# Minibinder mutations against a Calditrichota hemerythrin family protein

The starting design is an 88-residue minibinder that sets two helices against a largely helical face of its target, a hemerythrin family protein from a Calditrichota bacterium. All structures and binding effects here come from computation rather than experiment.

Target sequence: MTFMPWKDEYSVGVQLFDDQHQKMFQFINDLNDAMMDVEEQAVLFAIIEGLIEYTKKHFKDEEDNLRRHCFSGLAEHEAEHQKLTKSVIDFSVENKNHDSSVTVKVMDFLYHWITDHILDSDKKYSEFLKGKEIIGDV

Starting binder: SRREANRPMVRQLFRRALAALARLRELRAAGDRSAARRYAEDYYAEAVELIIDYREKDGIDLDGLIDLDEFRELQAFLRDYRRRKAAQ

Structure prediction before any mutation:
């Protein structure tokens, strides 16, 4: 059973970014599966670090394309990306500093963290980027 | 909205809690006393606690969203888990 199934309502109308969002979902689903299979904590933290690194790549790809096309909301979108990046890093550092295990509360945080990004931030560029050239890879 | 996003999360927590309980029952039937059994107990308890928080703190109506008889069974198991942890 998939923890975060992809749904059409998450689409931002840009195939590259929809593919990248689905890969971010896959990191979260892999984390949940590893937790249910009782993998070592080091494995769980490695998945979280992979998600954070991929998120930085994804945000850069979004920002580069929005800049290339002169999206008027670019500065606001960058600020939202900076807040989201800081929140997941702070959460990860706090979790490690308290010698905490990866728990279901981590899954709850990550679920809302990614869905807030897509639904509240990325949807704002959907109409603007339709039909425009998008450069990058998954 | 944020409240609309909470309902899918509650359903996923419920499905995962049921899976964890099924896993726990298998481990108990096999006589397993390993870390896997303890982790399944902790995952299950945390998932059920989060569902209760969504109901009580975010006002999510569970009726029609999840099977209430099954949830009652999950809650009974959580009460037993809490008793065992308090005795440690």
């Amino acid at each position: 059973m998939t923890f975060m199934p992809w749904k059409d309502e998450y689409s931002v109308g840009v195939q590259l970014f929809d593919d990248q969002h689905q890969k971010m979902f896959q990191f979260i689903n892999d984390l949940n599966d590893a937790m249910m299979d009782v993998e070592e904590q080091a494995v769980l933290f490695a998945i979280i670090e992979g998600l954070i690194e991929y998120t930085k790549k994804h945000f850069k790809d979004e920002e580069d394309n929005l800049r290339r096309h002169c999206f008027s909301g670019l500065a606001e979108h960058e600020a939202e990306h900076q807040k989201l990046t800081k929140s997941v890093i702070d959460f990860s550092v706090e979790n490690k500093n308290h010698d905490s295990s990866v728990t279901v509360k981590v899954m709850d945080f990550l679920y809302h963290w990614i869905t807030d990004h897509i639904l509240d931030s990325d949807k704002k560029y959907s109409e603007f980027l339709k039909g425009k050239e998008i450069i990058g890879d998954v | 909205s944020r409240r609309e996003a909470n309902r899918p999360m509650v359903r996923q927590l419920f499905r995962r809690a049921l899976a964890a309980l099924a896993r726990l029952r298998e481990l108990r039937a096999a006589g397993d006393r390993s870390a896997a059994r303890r982790y399944a107990e902790d995952y299950y308890a945390e998932a059920v606690e989060l569902i209760i928080d969504y109901r009580e703190k975010d006002g999510i109506d569970l009726d029609g969203l999840i099977d209430l008889d099954e949830f009652r069974e999950l809650q009974a198991f959580l009460r037993d888990y809490r008793r065992r942890k308090a005795a440690q």

On binder helix 1, Met9 rests against the target's Phe3, Asp108 and Tyr111, while Arg16 reaches its Met1 and Phe3. On helix 2, Tyr43, Glu46 and Leu50 surround target Val104, and Tyr54 hydrogen-bonds to target Asp108 and His112. Each candidate mutates the baseline, the best binder so far.

## Methionine 9 to leucine, alanine 19 to glutamine, leucine 50 to serine

Together these mutations are predicted to be deleterious, and the binder cannot be placed reliably. Met9 and Leu50 both supply nonpolar contact around target Asp108, whereas Ala19 only grazes target Met36. Lost packing is a plausible cause, but no single mutation can be blamed.

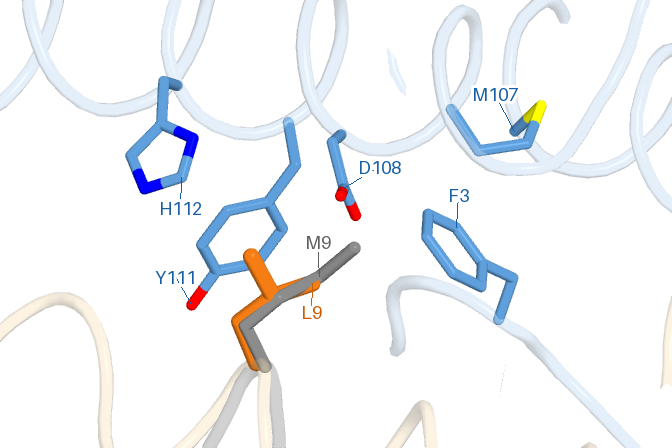
Methionine 9 to leucine near target Phe3, Asp108 and Tyr111, with the old side chain gray, the new one orange and target residues blue. Each close-up shows one of several predicted models, with close polar atoms joined by dashes; a bond that most other predictions lack is treated as absent in the text.

## Glutamate 46 to methionine

This candidate comes out ahead in the prediction and becomes the baseline. Glu46 touches target Thr103 and Val104, hydrogen-bonding to the latter's backbone; methionine instead lies against Val104 and Lys105. Nearby, binder Asp42 gains a backbone hydrogen bond with Val104. A flexible, uncharged chain probably suits this partly nonpolar patch better than a carboxylate.

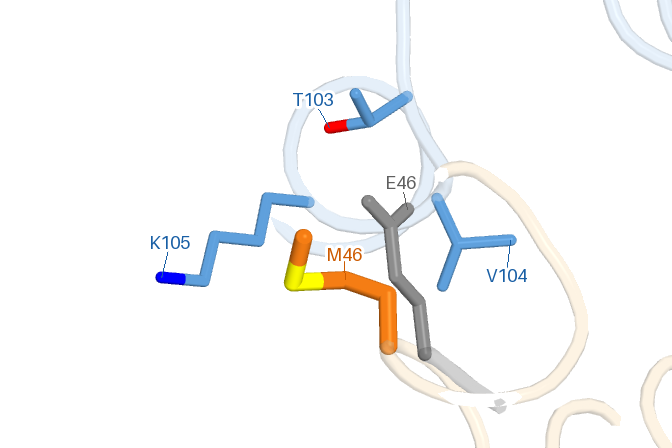
Glutamate 46 to methionine beside target Thr103, Val104 and Lys105.

## Leucine 50 to glutamine

Predicted binding is much weaker, with no dependable pose. Leucine on helix 2 covers target Val104, Lys105 and Asp108. Although two of these are charged, the result suggests that this spot needs a hydrophobic side chain more than a polar amide.

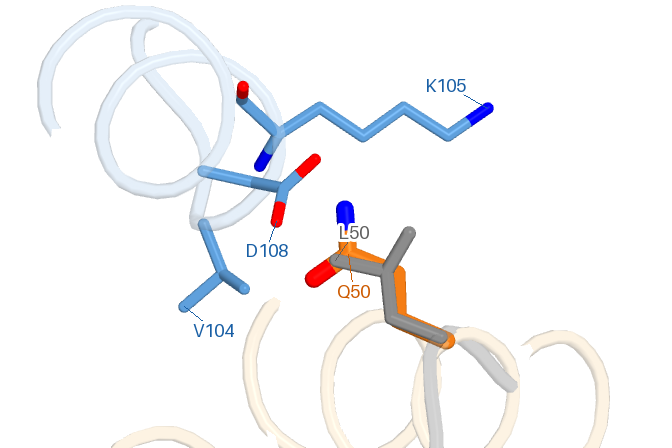
Leucine 50 to glutamine, overlaid on the earlier pose, by target Val104, Lys105 and Asp108.

## Glutamate 4 to tyrosine

The candidate underperforms in silico, and its placement becomes uncertain. Glu4, early in helix 1, has no consistent contact with the target, so the contacts do not explain the loss.

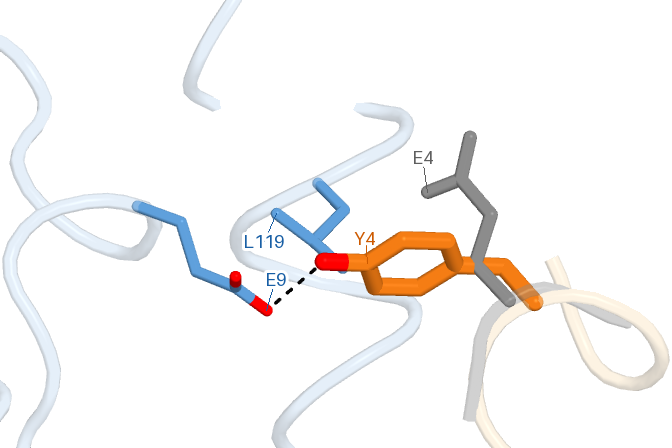
Glutamate 4 to tyrosine, with target Glu9 and Leu119.

## Serine 1 to valine, aspartate 42 to tyrosine

The pair comes out behind in the prediction and yields no trustworthy complex. In the baseline, the backbone of Ser1 hydrogen-bonds to target Asp120, and Asp42 bonds to target Ser101 and the Val104 backbone. A bulky ring might disrupt the latter arrangement, though the valine could also be responsible.

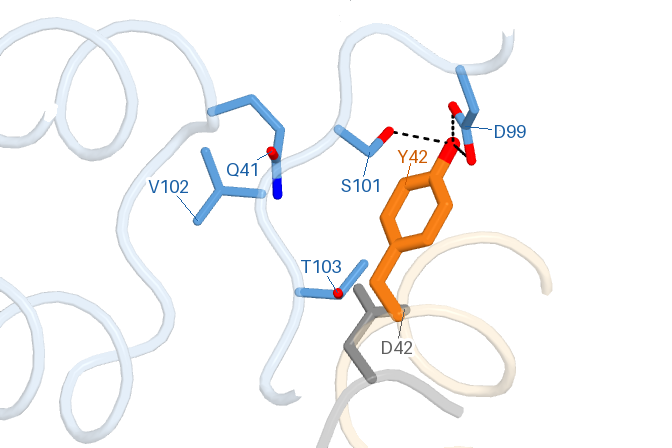
Aspartate 42 to tyrosine near target Asp99, Ser101 and Thr103.

## Leucine 13 to isoleucine, methionine 46 to leucine, leucine 50 to phenylalanine

These mutations are predicted to be strongly deleterious, leaving the binding mode unresolved. All three original residues border target Val104, Leu13 only lightly. Since every replacement is still hydrophobic, shape probably matters here as well as polarity.

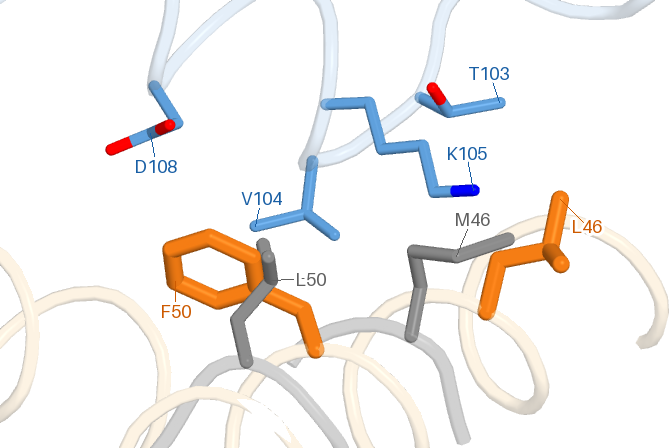
Leucine 50 to phenylalanine and methionine 46 to leucine around target Val104, Lys105 and Asp108.

## Arginine 16 to tyrosine

Predicted binding is much stronger, and this candidate becomes the baseline. Arg16 leans on target Phe3. With tyrosine the binder shifts: the new residue sits among target Met35, Met36, Val104 and Met107 and hydrogen-bonds to Asn32. Binder Gln12 also bonds to Asn32, while binder Tyr39 and Tyr43 leave Met36. An aromatic ring with a polar tip appears well matched to this methionine-rich patch with an amide at its edge.

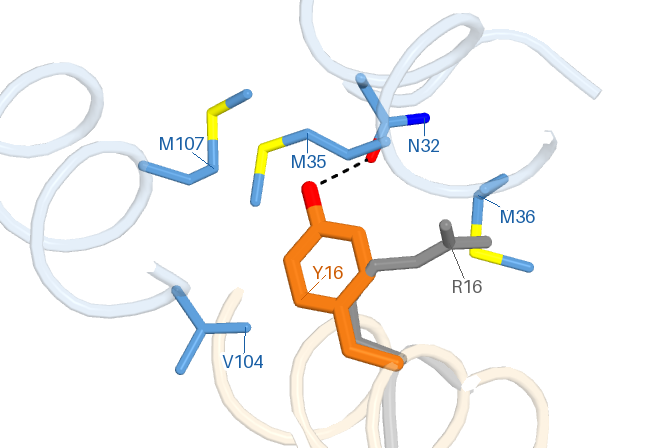
Arginine 16 to tyrosine, with the old binder overlaid on the new pose, among target Asn32, Met35, Met36, Val104 and Met107.

## Methionine 9 to glutamate

The mutation falls far behind in the prediction, and no convincing pose emerges. Met9 nestles among target Phe3, Met107, Asp108 and Tyr111. Glutamate would bring a charge into mostly nonpolar surroundings, next to an aspartate likely to repel it.

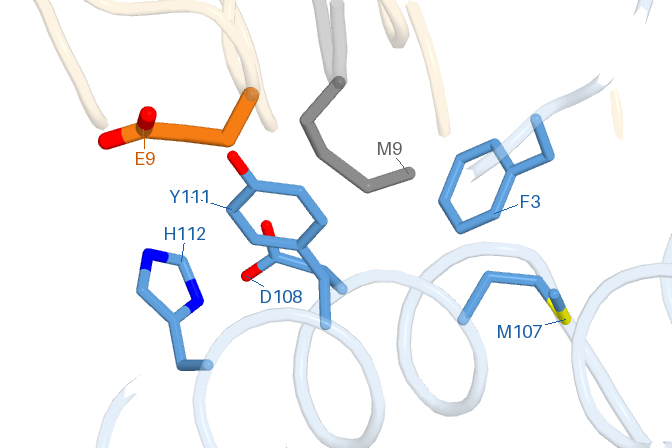
Methionine 9 to glutamate near target Phe3, Met107, Asp108 and Tyr111.

## Alanine 5 to serine, tyrosine 39 to glutamine

This pair outperforms the baseline in silico and replaces it. Ser5 keeps alanine's backbone hydrogen bond to target Tyr111 and adds packing there. Gln39 gives up tyrosine's contact with target Val38 and only brushes Gln41 and Ser100, while binder Tyr43 picks up Val38 and Ser100. Some helix 1 contacts with target Val104 and Met107 disappear, and binder Asp42 approaches the like-charged target Asp99. The contacts give no clear reason for the gain, which could stem from either mutation.

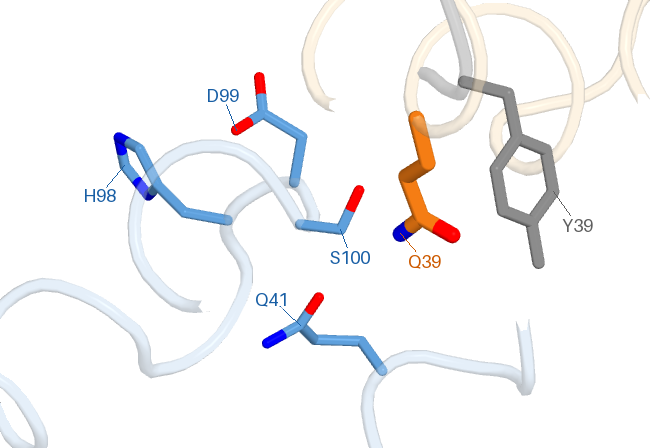
Tyrosine 39 to glutamine, with the old binder overlaid on the new pose, near target Gln41, Asp99 and Ser100.

## Methionine 9 to glycine, alanine 47 to glutamate

Predicted binding is far weaker, and the model cannot settle on a pose. Glycine removes the side chain that meets target Phe3, Asp108 and Tyr111, and it tends to destabilize helices. Glutamate adds bulk and charge where Ala47 skims target Val104. Either could account for the drop.

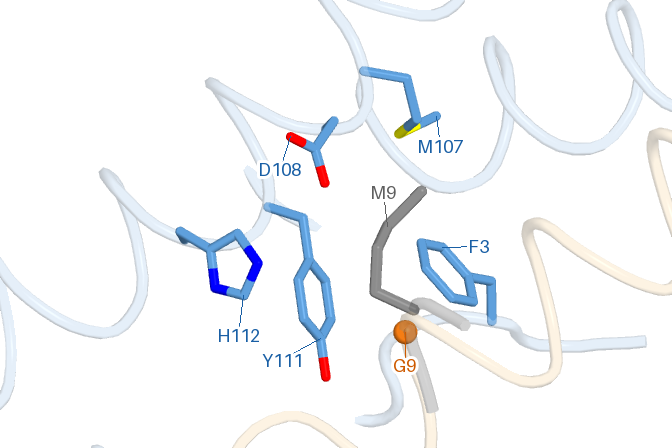
Methionine 9 to glycine, overlaid on the earlier pose, near target Phe3, Asp108 and Tyr111.

## Alanine 35 to glutamate

This mutation is predicted to be neutral and is not kept. Neither residue at this helix 2 position makes lasting contact with the target. Nearby contacts rearrange, with binder Gln39 reaching target Glu40 and Gln41, to no evident net benefit.

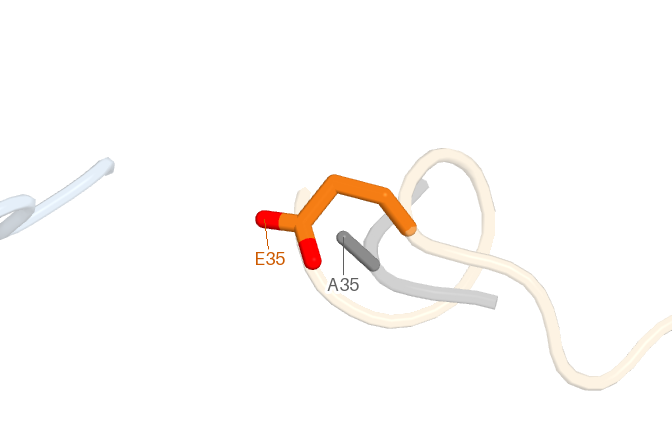
Alanine 35 to glutamate, with no target residue close enough to draw.

## Alanine 35 to glutamate, alanine 36 to tyrosine, tyrosine 43 to phenylalanine

The combination comes out ahead in the prediction, and all three mutations enter the baseline. Glu35 again stays clear of the target. Tyr36 reaches a target loop that alanine does not, hydrogen-bonding to the Val38 backbone and resting against Glu40. Phe43 keeps target Val104 and trades Val38 and Ser100 for Met35, a nonpolar setting that may suit a ring without a hydroxyl. Because Glu35 alone is neutral, the aromatic mutations are the likelier contributors, though their shares are unknown.

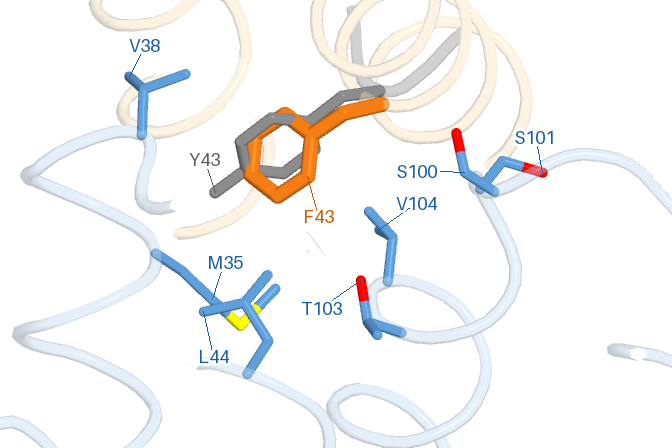
Tyrosine 43 to phenylalanine near target Met35, Val38, Ser100 and Val104.

## Aspartate 42 to arginine

Predicted binding is essentially unchanged, so the baseline stands. Asp42 sits close to target Asp99, and reversing its charge might be expected to help. Arginine, however, makes only glancing contact with target Asp99, Ser100 and Ser101. Solvent may screen the charges along this loop.

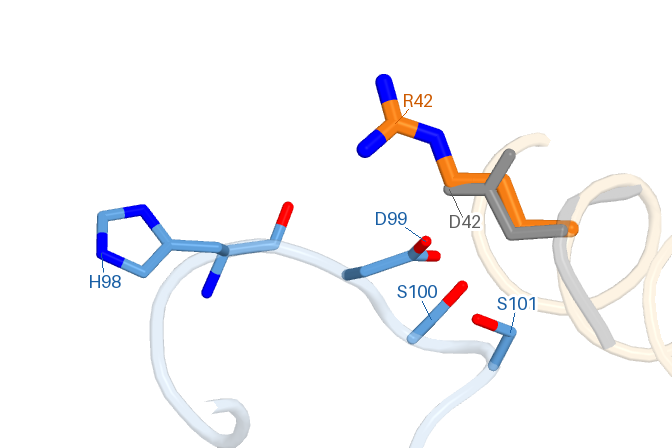
Aspartate 42 to arginine beside target Asp99, Ser100 and Ser101.

## Alanine 47 to lysine, tyrosine 54 to phenylalanine

The pair underperforms badly in silico, with no reliable placement. Phenylalanine lacks the hydroxyl that lets Tyr54 bond to target Asp108 and His112, and lysine introduces a long, charged chain beside target Val104. Both are plausible costs that this candidate cannot separate.

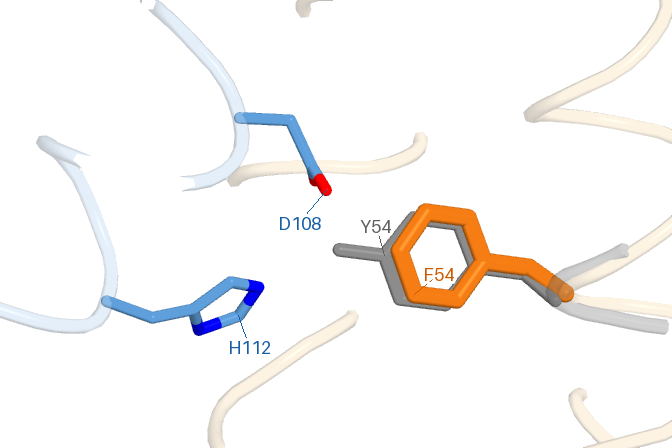
Tyrosine 54 to phenylalanine, overlaid on the earlier pose, by target Asp108 and His112.

## Arginine 2 to histidine, arginine 15 to tyrosine, aspartate 42 to histidine

This set is predicted to be deleterious. His2 loses arginine's salt bridge to target Asp116, Tyr15 touches target Met36 as arginine does, and His42 gains a hydrogen bond to target Asp99. The lost salt bridge may outweigh the new bond, although neither is tested alone.

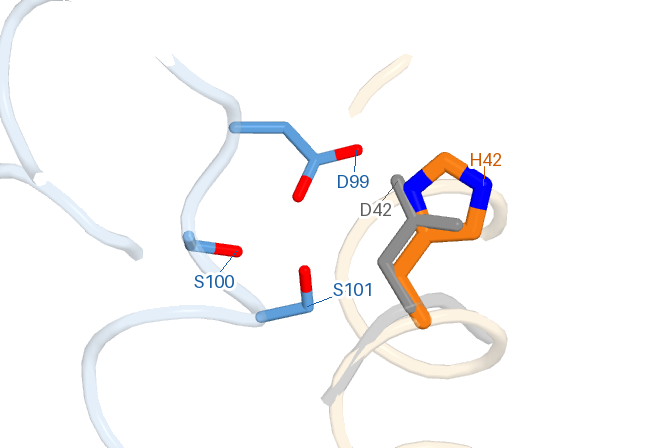
Aspartate 42 to histidine beside target Asp99, Ser100 and Ser101.

## Methionine 9 to phenylalanine, tyrosine 36 to glutamine, alanine 40 to arginine

The candidate comes out far behind in the prediction despite new contacts. Phe9 adds target Phe3 and Met107 to methionine's partners, and Arg40 meets target Val38 more fully than alanine. Gln36 swaps the Val38 backbone bond for one to target Glu40. Meanwhile, binder Tyr16 loses target Met107, Arg23 loses its bond to the target's Asp37 backbone, and Tyr54 loses packing against target Asp108. The larger side chains may displace better-fitting neighbors.

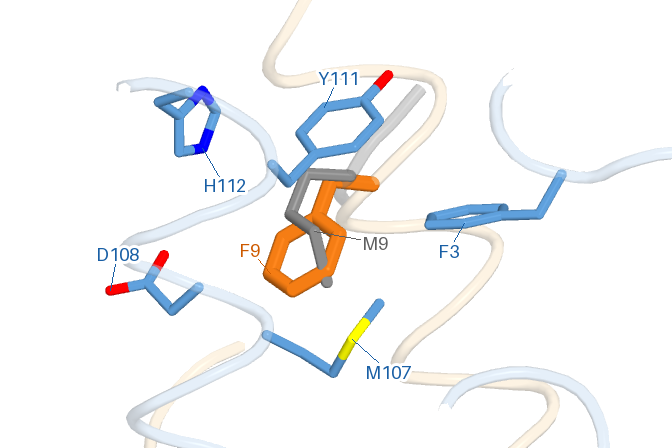
Methionine 9 to phenylalanine among target Phe3, Met107, Asp108 and Tyr111.

## The final design

The best design carries Ser5, Tyr16, Glu35, Tyr36, Gln39, Phe43 and Met46. Its predicted binding is much stronger than the starting design's, and its interface is modelled with confidence.

Final binder: SRRESNRPMVRQLFRYALAALARLRELRAAGDRSEYRRQAEDFYAMAVELIIDYREKDGIDLDGLIDLDEFRELQAFLRDYRRRKAAQ

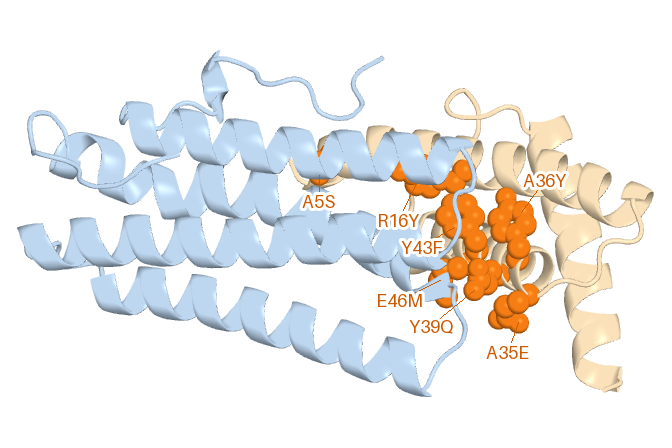
The final complex, with the target pale blue, the binder pale orange and side chains that differ from the start as orange spheres.

## What the target wants

The predictions favor hydrophobic coverage of the target's Met35, Met36, Val104 and Met107, bordered by hydrogen bonds. On the binder, the clearest single gains are tyrosine at 16, which also bonds to target Asn32, and methionine at 46. Methionine at 9 and leucine at 50 are worth preserving, since every candidate replacing either fares worse.

With support only from combined mutations, the predictions also favor binder Phe43 against target Met35, Tyr36 at the target's Val38 loop, Tyr54 bonding to target Asp108 and His112, and Arg2 paired with target Asp116. Binder position 35 tolerates glutamate, and 42 tolerates either charge.

The predictions argue against a negative charge at binder position 9, a polar side chain at 50 and, less certainly, long charged residues at 47 or extra bulk that disturbs established contacts.